# Side-chain swaps in a nanobody against a Fis family regulator

The surface this nanobody covers is mostly helical, with a short loop at one edge, and it mixes hydrophobic side chains with charged and polar ones. It belongs to a Fis family transcriptional regulator from Burkholderiaceae, possibly one domain of the full protein. Every structure and binding effect described here is predicted by computation, not measured.

Target sequence: MLLPLPAAAVRNRSLKFHACLETVRRGFGQPQHLVELASLMYITWFLQRAGYGDLPLAQFHEAEQYMELANRRGAEKGTWLLDNEGYPSFECLLTLHDQQLSAAPAHAIVSAEDELMRFIDGDSPSPLPAMPA

Starting nanobody: QVQLVESGGGLVQAGGSLRLSCAASGRAFFLNVMAWFRQAPGKEREFVAAVDLDGDTEYADSVKGRFTISRDNAKNTVFLQMNSLKPEDTAVYYCAAQVFDDDWTDPESYHYWGQGTQVTVSS

Computed backbone of the complex, before any changes:
């Protein structure tokens, strides 16, 4: 599968993730919305590792930290929101992911999804590599 | 590991009702779409109903109006309320889950499957 996904599939996936972030921004977030954004973050990383994109690793770790804080806030207060700086952080990931969906061959996207599945089935706390010391 | 465990199957007379449950364990919070499929002896596995994280649903035409899928996201549990059961509903019912929001009716889109629970509807 050397060809990108069909345009309709790209639009549907992009719309789902952008709508998810907007739902959280507008105050209607639930734990599941944060999980979907976490899945996006990790798939975006896997696709970048496969050669699609060049966002610094530190930005992925920052997004992960915002996600961790949002989950803690939700557990403590019942409000499922990102910190103000988390929204532009995840908007950046969404923009990169839109480019990945348009440019990457379908097999690379499937491989990135398989890597997420392996993370879900494993015991590692994060699929991101550690930051250099 | 994510595991799906079905319960609630059994023998019921036509016109009766059953409620199936499916509990997900492990890192189940990654599950986006949860669904029920069924398989009668000698037939292919067929889609019954699905529900996503937002509560949107889809039903096979053969069960619309009789079956209701619902979901408790806090417990990672999906339910299938089956009313007005017919002998044609007799099958093993499988809970399934996918991490991604792909084709809800295609079994190949689902990454996790339960072992199944038997539903038998007698005349």
């Amino acid at each position: 599968m050397l060809l990108p996904l069909p345009a309709a599939a790209v639009r549907n996936r992009s719309l789902k993730f952008h709508a998810c972030l907007e739902t959280v921004r507008r105050g209607f977030g639930q734990p599941q919305h944060l999980v979907e954004l976490a899945s996006l973050m990790y798939i975006t990383w896997f696709l970048q590792r496969a050669g699609y994109g060049d966002l610094p690793l530190a930005q992925f770790h920052e997004a992960e930290q915002y996600m961790e804080l949002a989950n803690r806030r939700g557990a403590e207060k019942g409000t499922w929101l990102l910190d103000n700086e988390g929204y532009p952080s995840f908007e950046c990931l969404l923009t990169l992911h839109d480019q990945q969906l348009s440019a990457a061959p379908a097999h690379a996207i499937v491989s990135a999804e398989d890597e997420l599945m392996r993370f879900i089935d494993g015991d590692s706390p994060s699929p991101l590599p550690a930051m250099p010391a | 590991q994510v595991q799906l465990v079905e319960s609630g199957g059994g023998l019921v007379q036509a016109g009766g009702s059953l409620r199936l449950s499916c509990a997900a364990s492990g890192r189940a919070f990654f599950l986006n779409v949860m669904a029920w499929f069924r398989q009668a002896p000698g037939k292919e596995r067929e889609f019954v109903a699905a529900v996503d994280l937002d509560g949107d649903t889809e039903y096979a035409d053969s069960v619309k109006g009789r079956f209701t899928i619902s979901r408790d996201n806090a417990k990672n549990t999906v339910f299938l309320q089956m009313n007005s059961l017919k002998p044609e509903d007799t099958a093993v019912y499988y809970c399934a889950a996918q991490v991604f929001d792909d084709d809800w009716t295609d079994p190949e889109s689902y990454h996790y499957w339960g072992q199944g629970t038997q539903v038998t509807v007698s005349s």

Residues are numbered sequentially along each chain, not by an antibody scheme. Each variant is built from the working design, the best so far, and compared with it.

## F30->A

Swapping F30->A in CDR1 makes the modelled interaction weaker. The phenylalanine rests against target V35, F119 and I120, whereas the alanine variant cannot be placed on the target with confidence. A methyl group is probably too small to cover this hydrophobic patch. F30 stays.

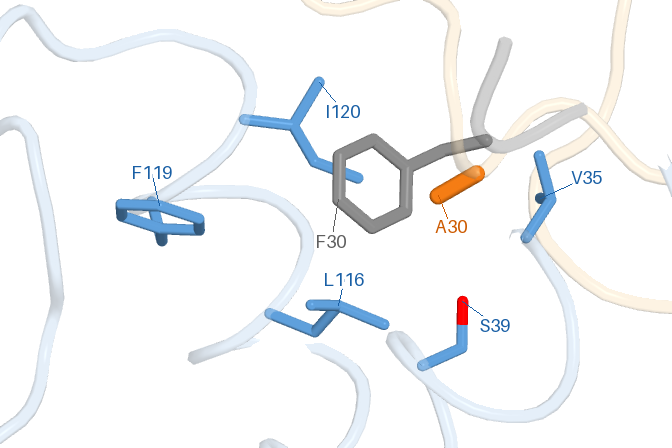
F30->A is shown with the old side chain in gray, the new one in orange, and target residues, including V35, F119 and I120, in blue. In every panel, a dashed line is a polar contact in that particular model; the description keeps to bonds found in a majority of the models.

## F29->R and D101->E

With F29->R in CDR1 and D101->E in CDR3, the modelled interaction gets stronger. Arginine touches target V35 as phenylalanine did. E101 has no consistent partner, and the salt bridges from binder D101 and D52 to target K16 both disappear. These contacts do not explain the gain, and neither swap can be credited alone. The pair enters the working design.

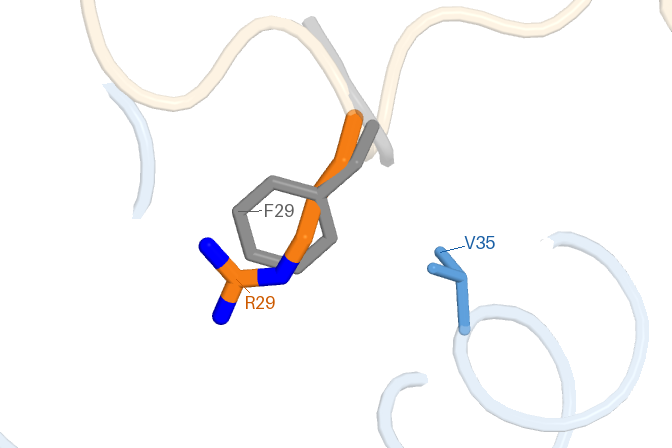
F29->R is shown beside target V35.

## R29->N and F30->H

The neighboring swaps R29->N and F30->H weaken the modelled interaction. The old residues both touch target V35, with F30 also reaching F119 and I120, but the variant's placement is uncertain. Histidine keeps a ring yet is more polar, which may suit this patch poorly, although asparagine could share the blame. Neither is kept.

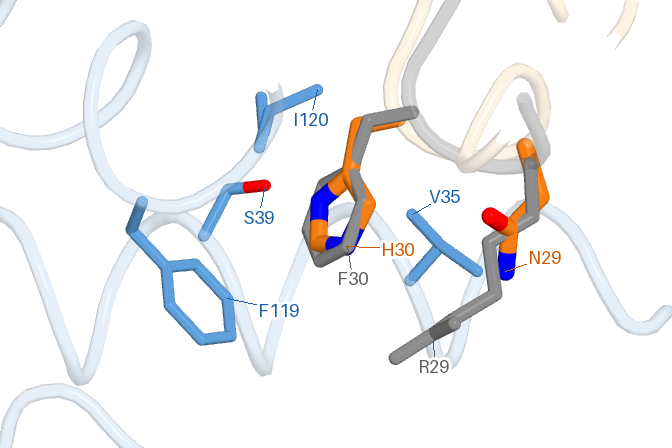
R29->N and F30->H are shown near target V35, F119 and I120.

## F30->L and D54->T

Combining F30->L with D54->T in CDR2 leaves the modelled interaction much weaker. No reliable arrangement of the complex emerges. D54 has no stable target contact in the current working design, so suspicion falls on the loss of the ring against target V35, F119 and I120, though the swaps are not separated. Both are dropped.

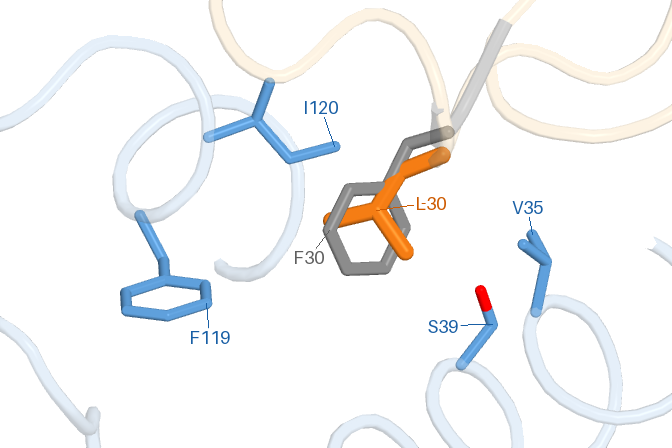
F30->L is shown with target V35, S39, F119 and I120.

## R27->E

The modelled interaction weakens with R27->E in CDR1. Arginine hydrogen-bonds to the backbone of target F119 and S124 and lies against F119 and I120, where a helix gives way to the loop. With glutamate, the binder's position becomes uncertain. A helix end exposes carbonyl oxygens, which would plausibly welcome a positive hydrogen-bond donor and repel an acid. R27 remains.

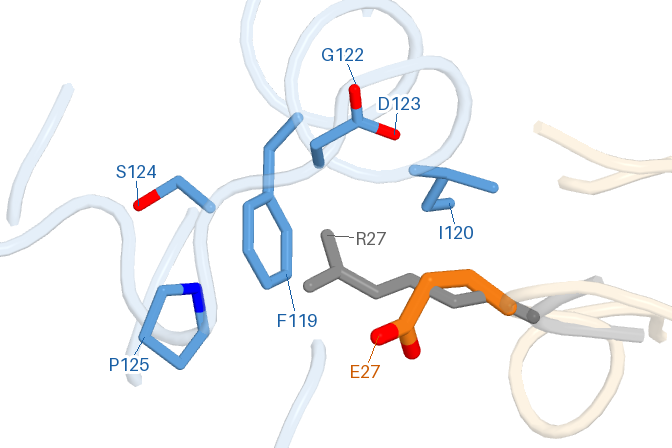
R27->E is shown beside the target stretch from F119 to P125.

## L53->T

L53->T in CDR2 makes the modelled interaction much stronger. Leucine simply leans on target Q32, while threonine keeps that contact and adds a hydrogen bond involving the backbone. Elsewhere, binder V2 gains a backbone hydrogen bond with target D121, and binder R27 reaches target D123. A smaller, polar residue may let the whole nanobody settle more favorably. T53 joins the working design.

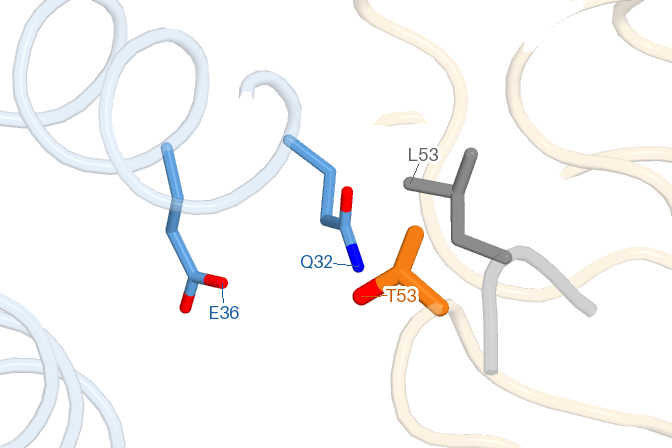
L53->T is shown with target Q32 and E36.

## R27->Q and D54->S

A much weaker modelled interaction follows from R27->Q with D54->S. Glutamine hydrogen-bonds to the backbone of target F119, I120 and G122, but gives up arginine's contacts with D123 and S124. Serine loses the hydrogen bond that D54 makes to target H33 in the current working design. Either loss could matter, and both swaps are discarded.

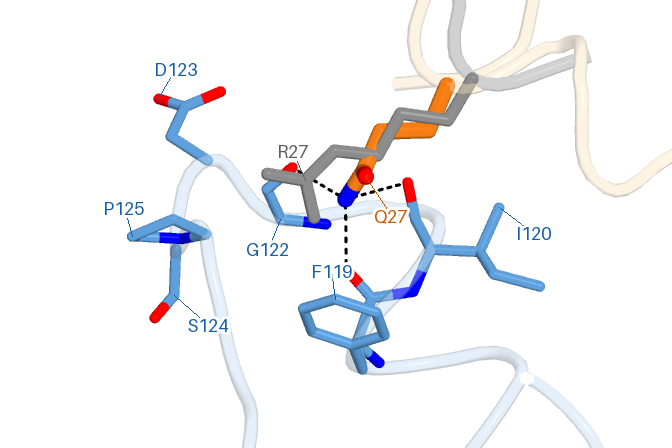
R27->Q is shown with target F119, I120, G122, D123 and S124.

## F30->I and D54->N

Pairing F30->I with D54->N also greatly weakens the modelled interaction. The old residues contact target V35, F119, I120 and H33, but the variant has no dependable placement. Branched isoleucine may fit the patch less well than a flat ring, and asparagine removes the charge beside target H33. Their effects cannot be separated, and the working design stands.

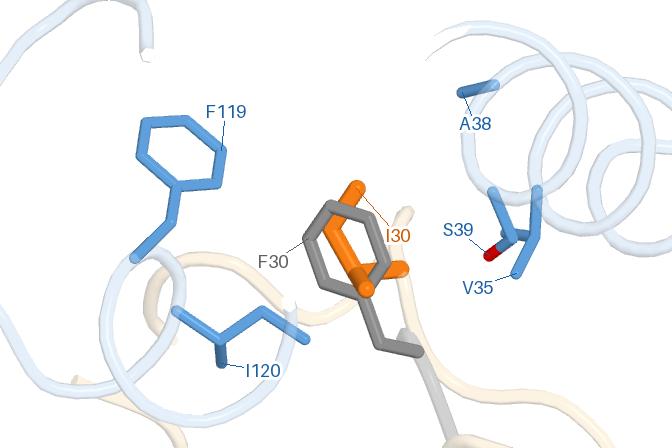
F30->I is shown among target V35, A38, S39, F119 and I120.

## R29->Y

R29->Y leaves the modelled interaction about the same. Tyrosine meets target V35 as arginine does, although binder R27 loses its contact with target D123. Either a ring or arginine's long hydrocarbon stem seems adequate here. R29 is retained.

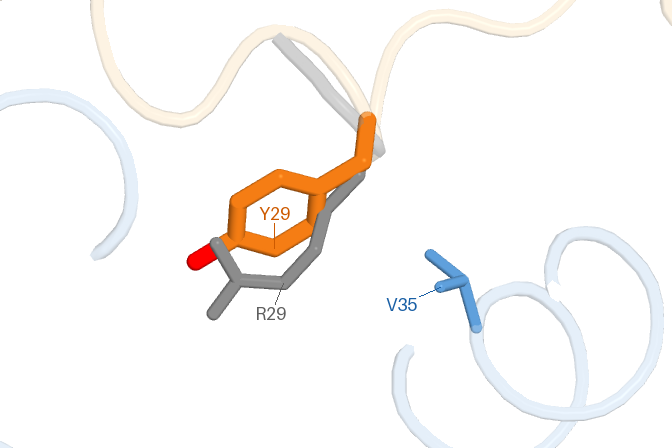
R29->Y is shown next to target V35.

## R29->V and T53->R

Together, R29->V and T53->R make the modelled interaction weaker. Valine still touches target V35. R53 stays against target Q32 and forms a salt bridge with E36, but the backbone hydrogen bond to Q32 vanishes. Binder R27 also parts from target D123, and binder D54 from target H33. The new charge pair apparently does not repay these losses, and neither swap is adopted.

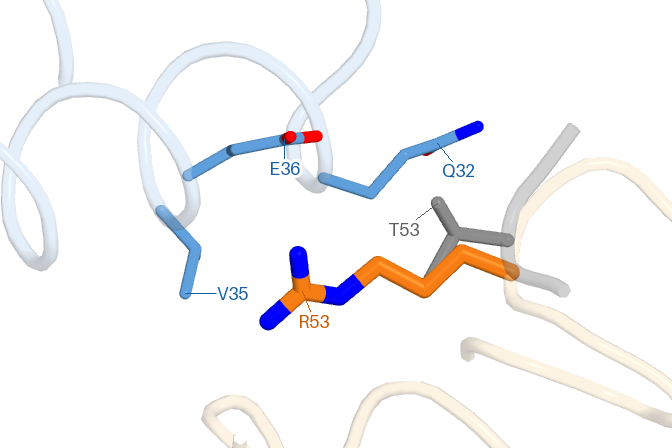
T53->R is shown with target Q32, V35 and E36.

## F100->L and E101->A

The CDR3 swaps F100->L and E101->A strengthen the modelled interaction. Leucine keeps phenylalanine's contacts with target F17, I43, E113 and L116 and adds R13. E101 has by now formed a salt bridge with target K16, whereas alanine only grazes R13 and K16. Binder Q1 also comes to rest on target D121. Leucine may fit this largely hydrophobic site better, or alanine may free the loop to adjust. Both are carried forward.

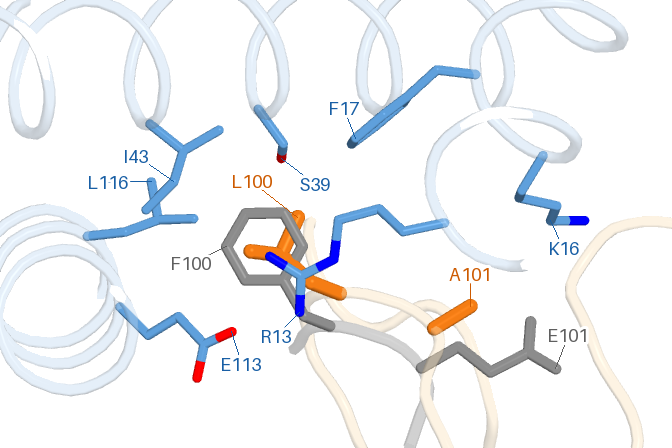
F100->L and E101->A are shown with target R13, K16, F17, I43, E113 and L116.

## R27->S and H111->N

With R27->S and the CDR3 swap H111->N, the modelled interaction gets weaker. Serine contacts only target I120, losing arginine's hydrogen bonds to the backbone of F119, D123 and S124. Asparagine preserves histidine's contact with target M117. Binder A101 gains a backbone hydrogen bond to target R13, but binder F30 loses touch with target F119. The shorter reach at position 27 is the likelier cause, though it is not isolated. Neither swap is kept.

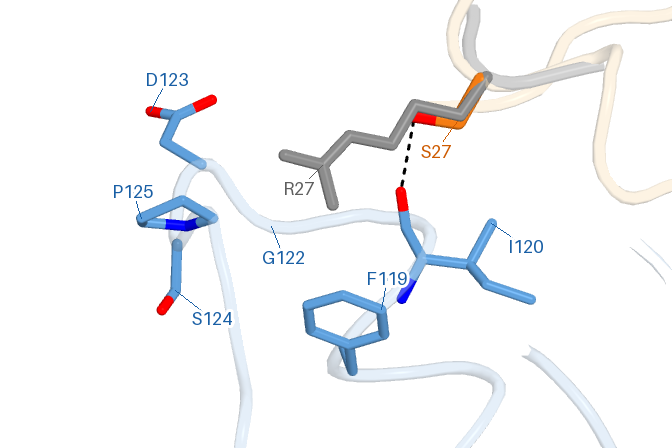
R27->S is shown with target F119, I120, D123 and S124.

## D52->E and V99->F

D52->E in CDR2 with V99->F in CDR3 yields a far weaker modelled interaction. D52 has regained its salt bridge with target K16 in the working design, and glutamate hardly reaches that lysine. Phenylalanine adds target E113 and M117 to valine's partners, L116 and I120. However, binder L100 loses target L116, binder T53 loses its hydrogen bond to target Q32, and binder D102 approaches the like-charged target E113. The larger side chains may push the loops out of place, and both are set aside.

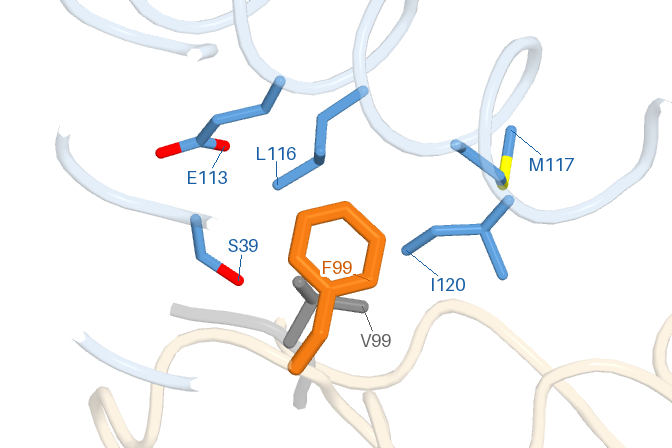
V99->F is shown with target E113, L116, M117 and I120.

## R29->Y with L100 and A101 present

Repeating R29->Y on the updated working design leaves the modelled interaction essentially unchanged. Both side chains touch target V35, again suggesting a tolerant position. Arginine stays.

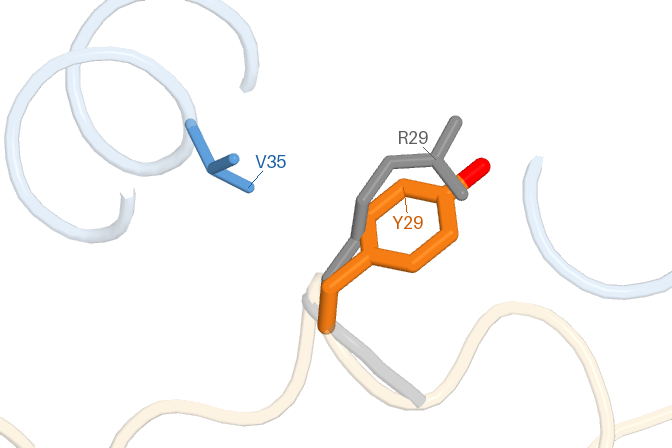
R29->Y is shown against target V35.

## Y112->R

The modelled interaction holds roughly level with Y112->R in CDR3. Both residues contact target M117, and a salt bridge replaces tyrosine's hydrogen bond to target D121. Binder R27, D52 and D102 gain contacts with target I120, K16 and N12, respectively, while binder V99 loses target L116. These changes seem to balance, and Y112 remains.

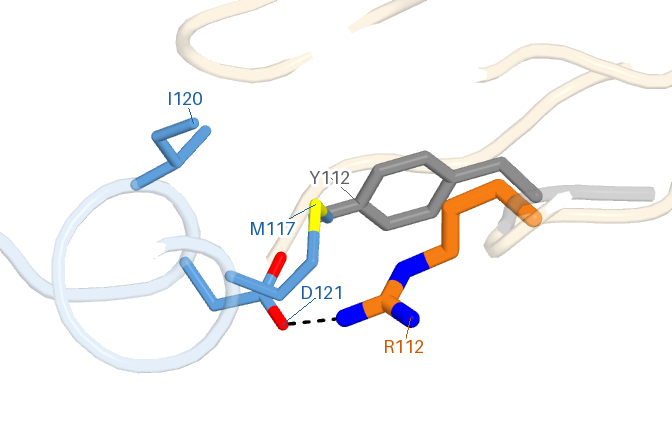
Y112->R is shown with target M117, I120 and D121.

## The resulting design

The best design carries F29->R, L53->T, F100->L and D101->A, the last by way of glutamate. Its modelled interaction is much stronger than the starting nanobody's, and its interface is predicted with confidence.

Final sequence: QVQLVESGGGLVQAGGSLRLSCAASGRARFLNVMAWFRQAPGKEREFVAAVDTDGDTEYADSVKGRFTISRDNAKNTVFLQMNSLKPEDTAVYYCAAQVLADDWTDPESYHYWGQGTQVTVSS

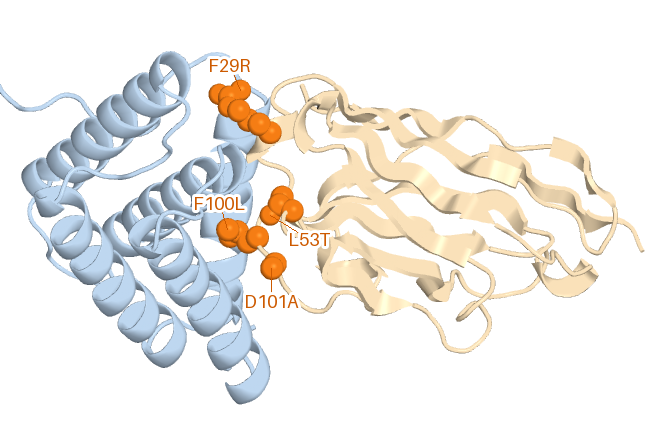
The final complex is shown with the target in pale blue, the binder in pale orange, and side chains that differ from the start as orange spheres.

## What this target wants from a binder

The predictions favor phenylalanine at binder position 30, covering target V35, F119 and I120, and arginine at 27, donating hydrogen bonds to the target backbone at F119, D123 and S124. Every variant replacing either has a weaker modelled interaction, although only alanine at 30 and glutamate at 27 are tested alone.

At binder position 53 they favor small, polar threonine beside target Q32, the clearest gain from a single swap. In CDR3 they favor leucine at 100, against target F17, I43 and L116, together with alanine at 101. Binder V99 and the aspartates at 52 and 54, which face target K16 and H33, are worth keeping, though the evidence comes from paired swaps. Binder position 29 accepts arginine or tyrosine against target V35, and 112 accepts either beside target D121.

The predictions argue against shrinking 30, shortening 27 or making it acidic, and enlarging 52 and 99 together. They also caution against pursuing salt bridges for their own sake, since a variant can gain one and fare worse, or lose one and fare better.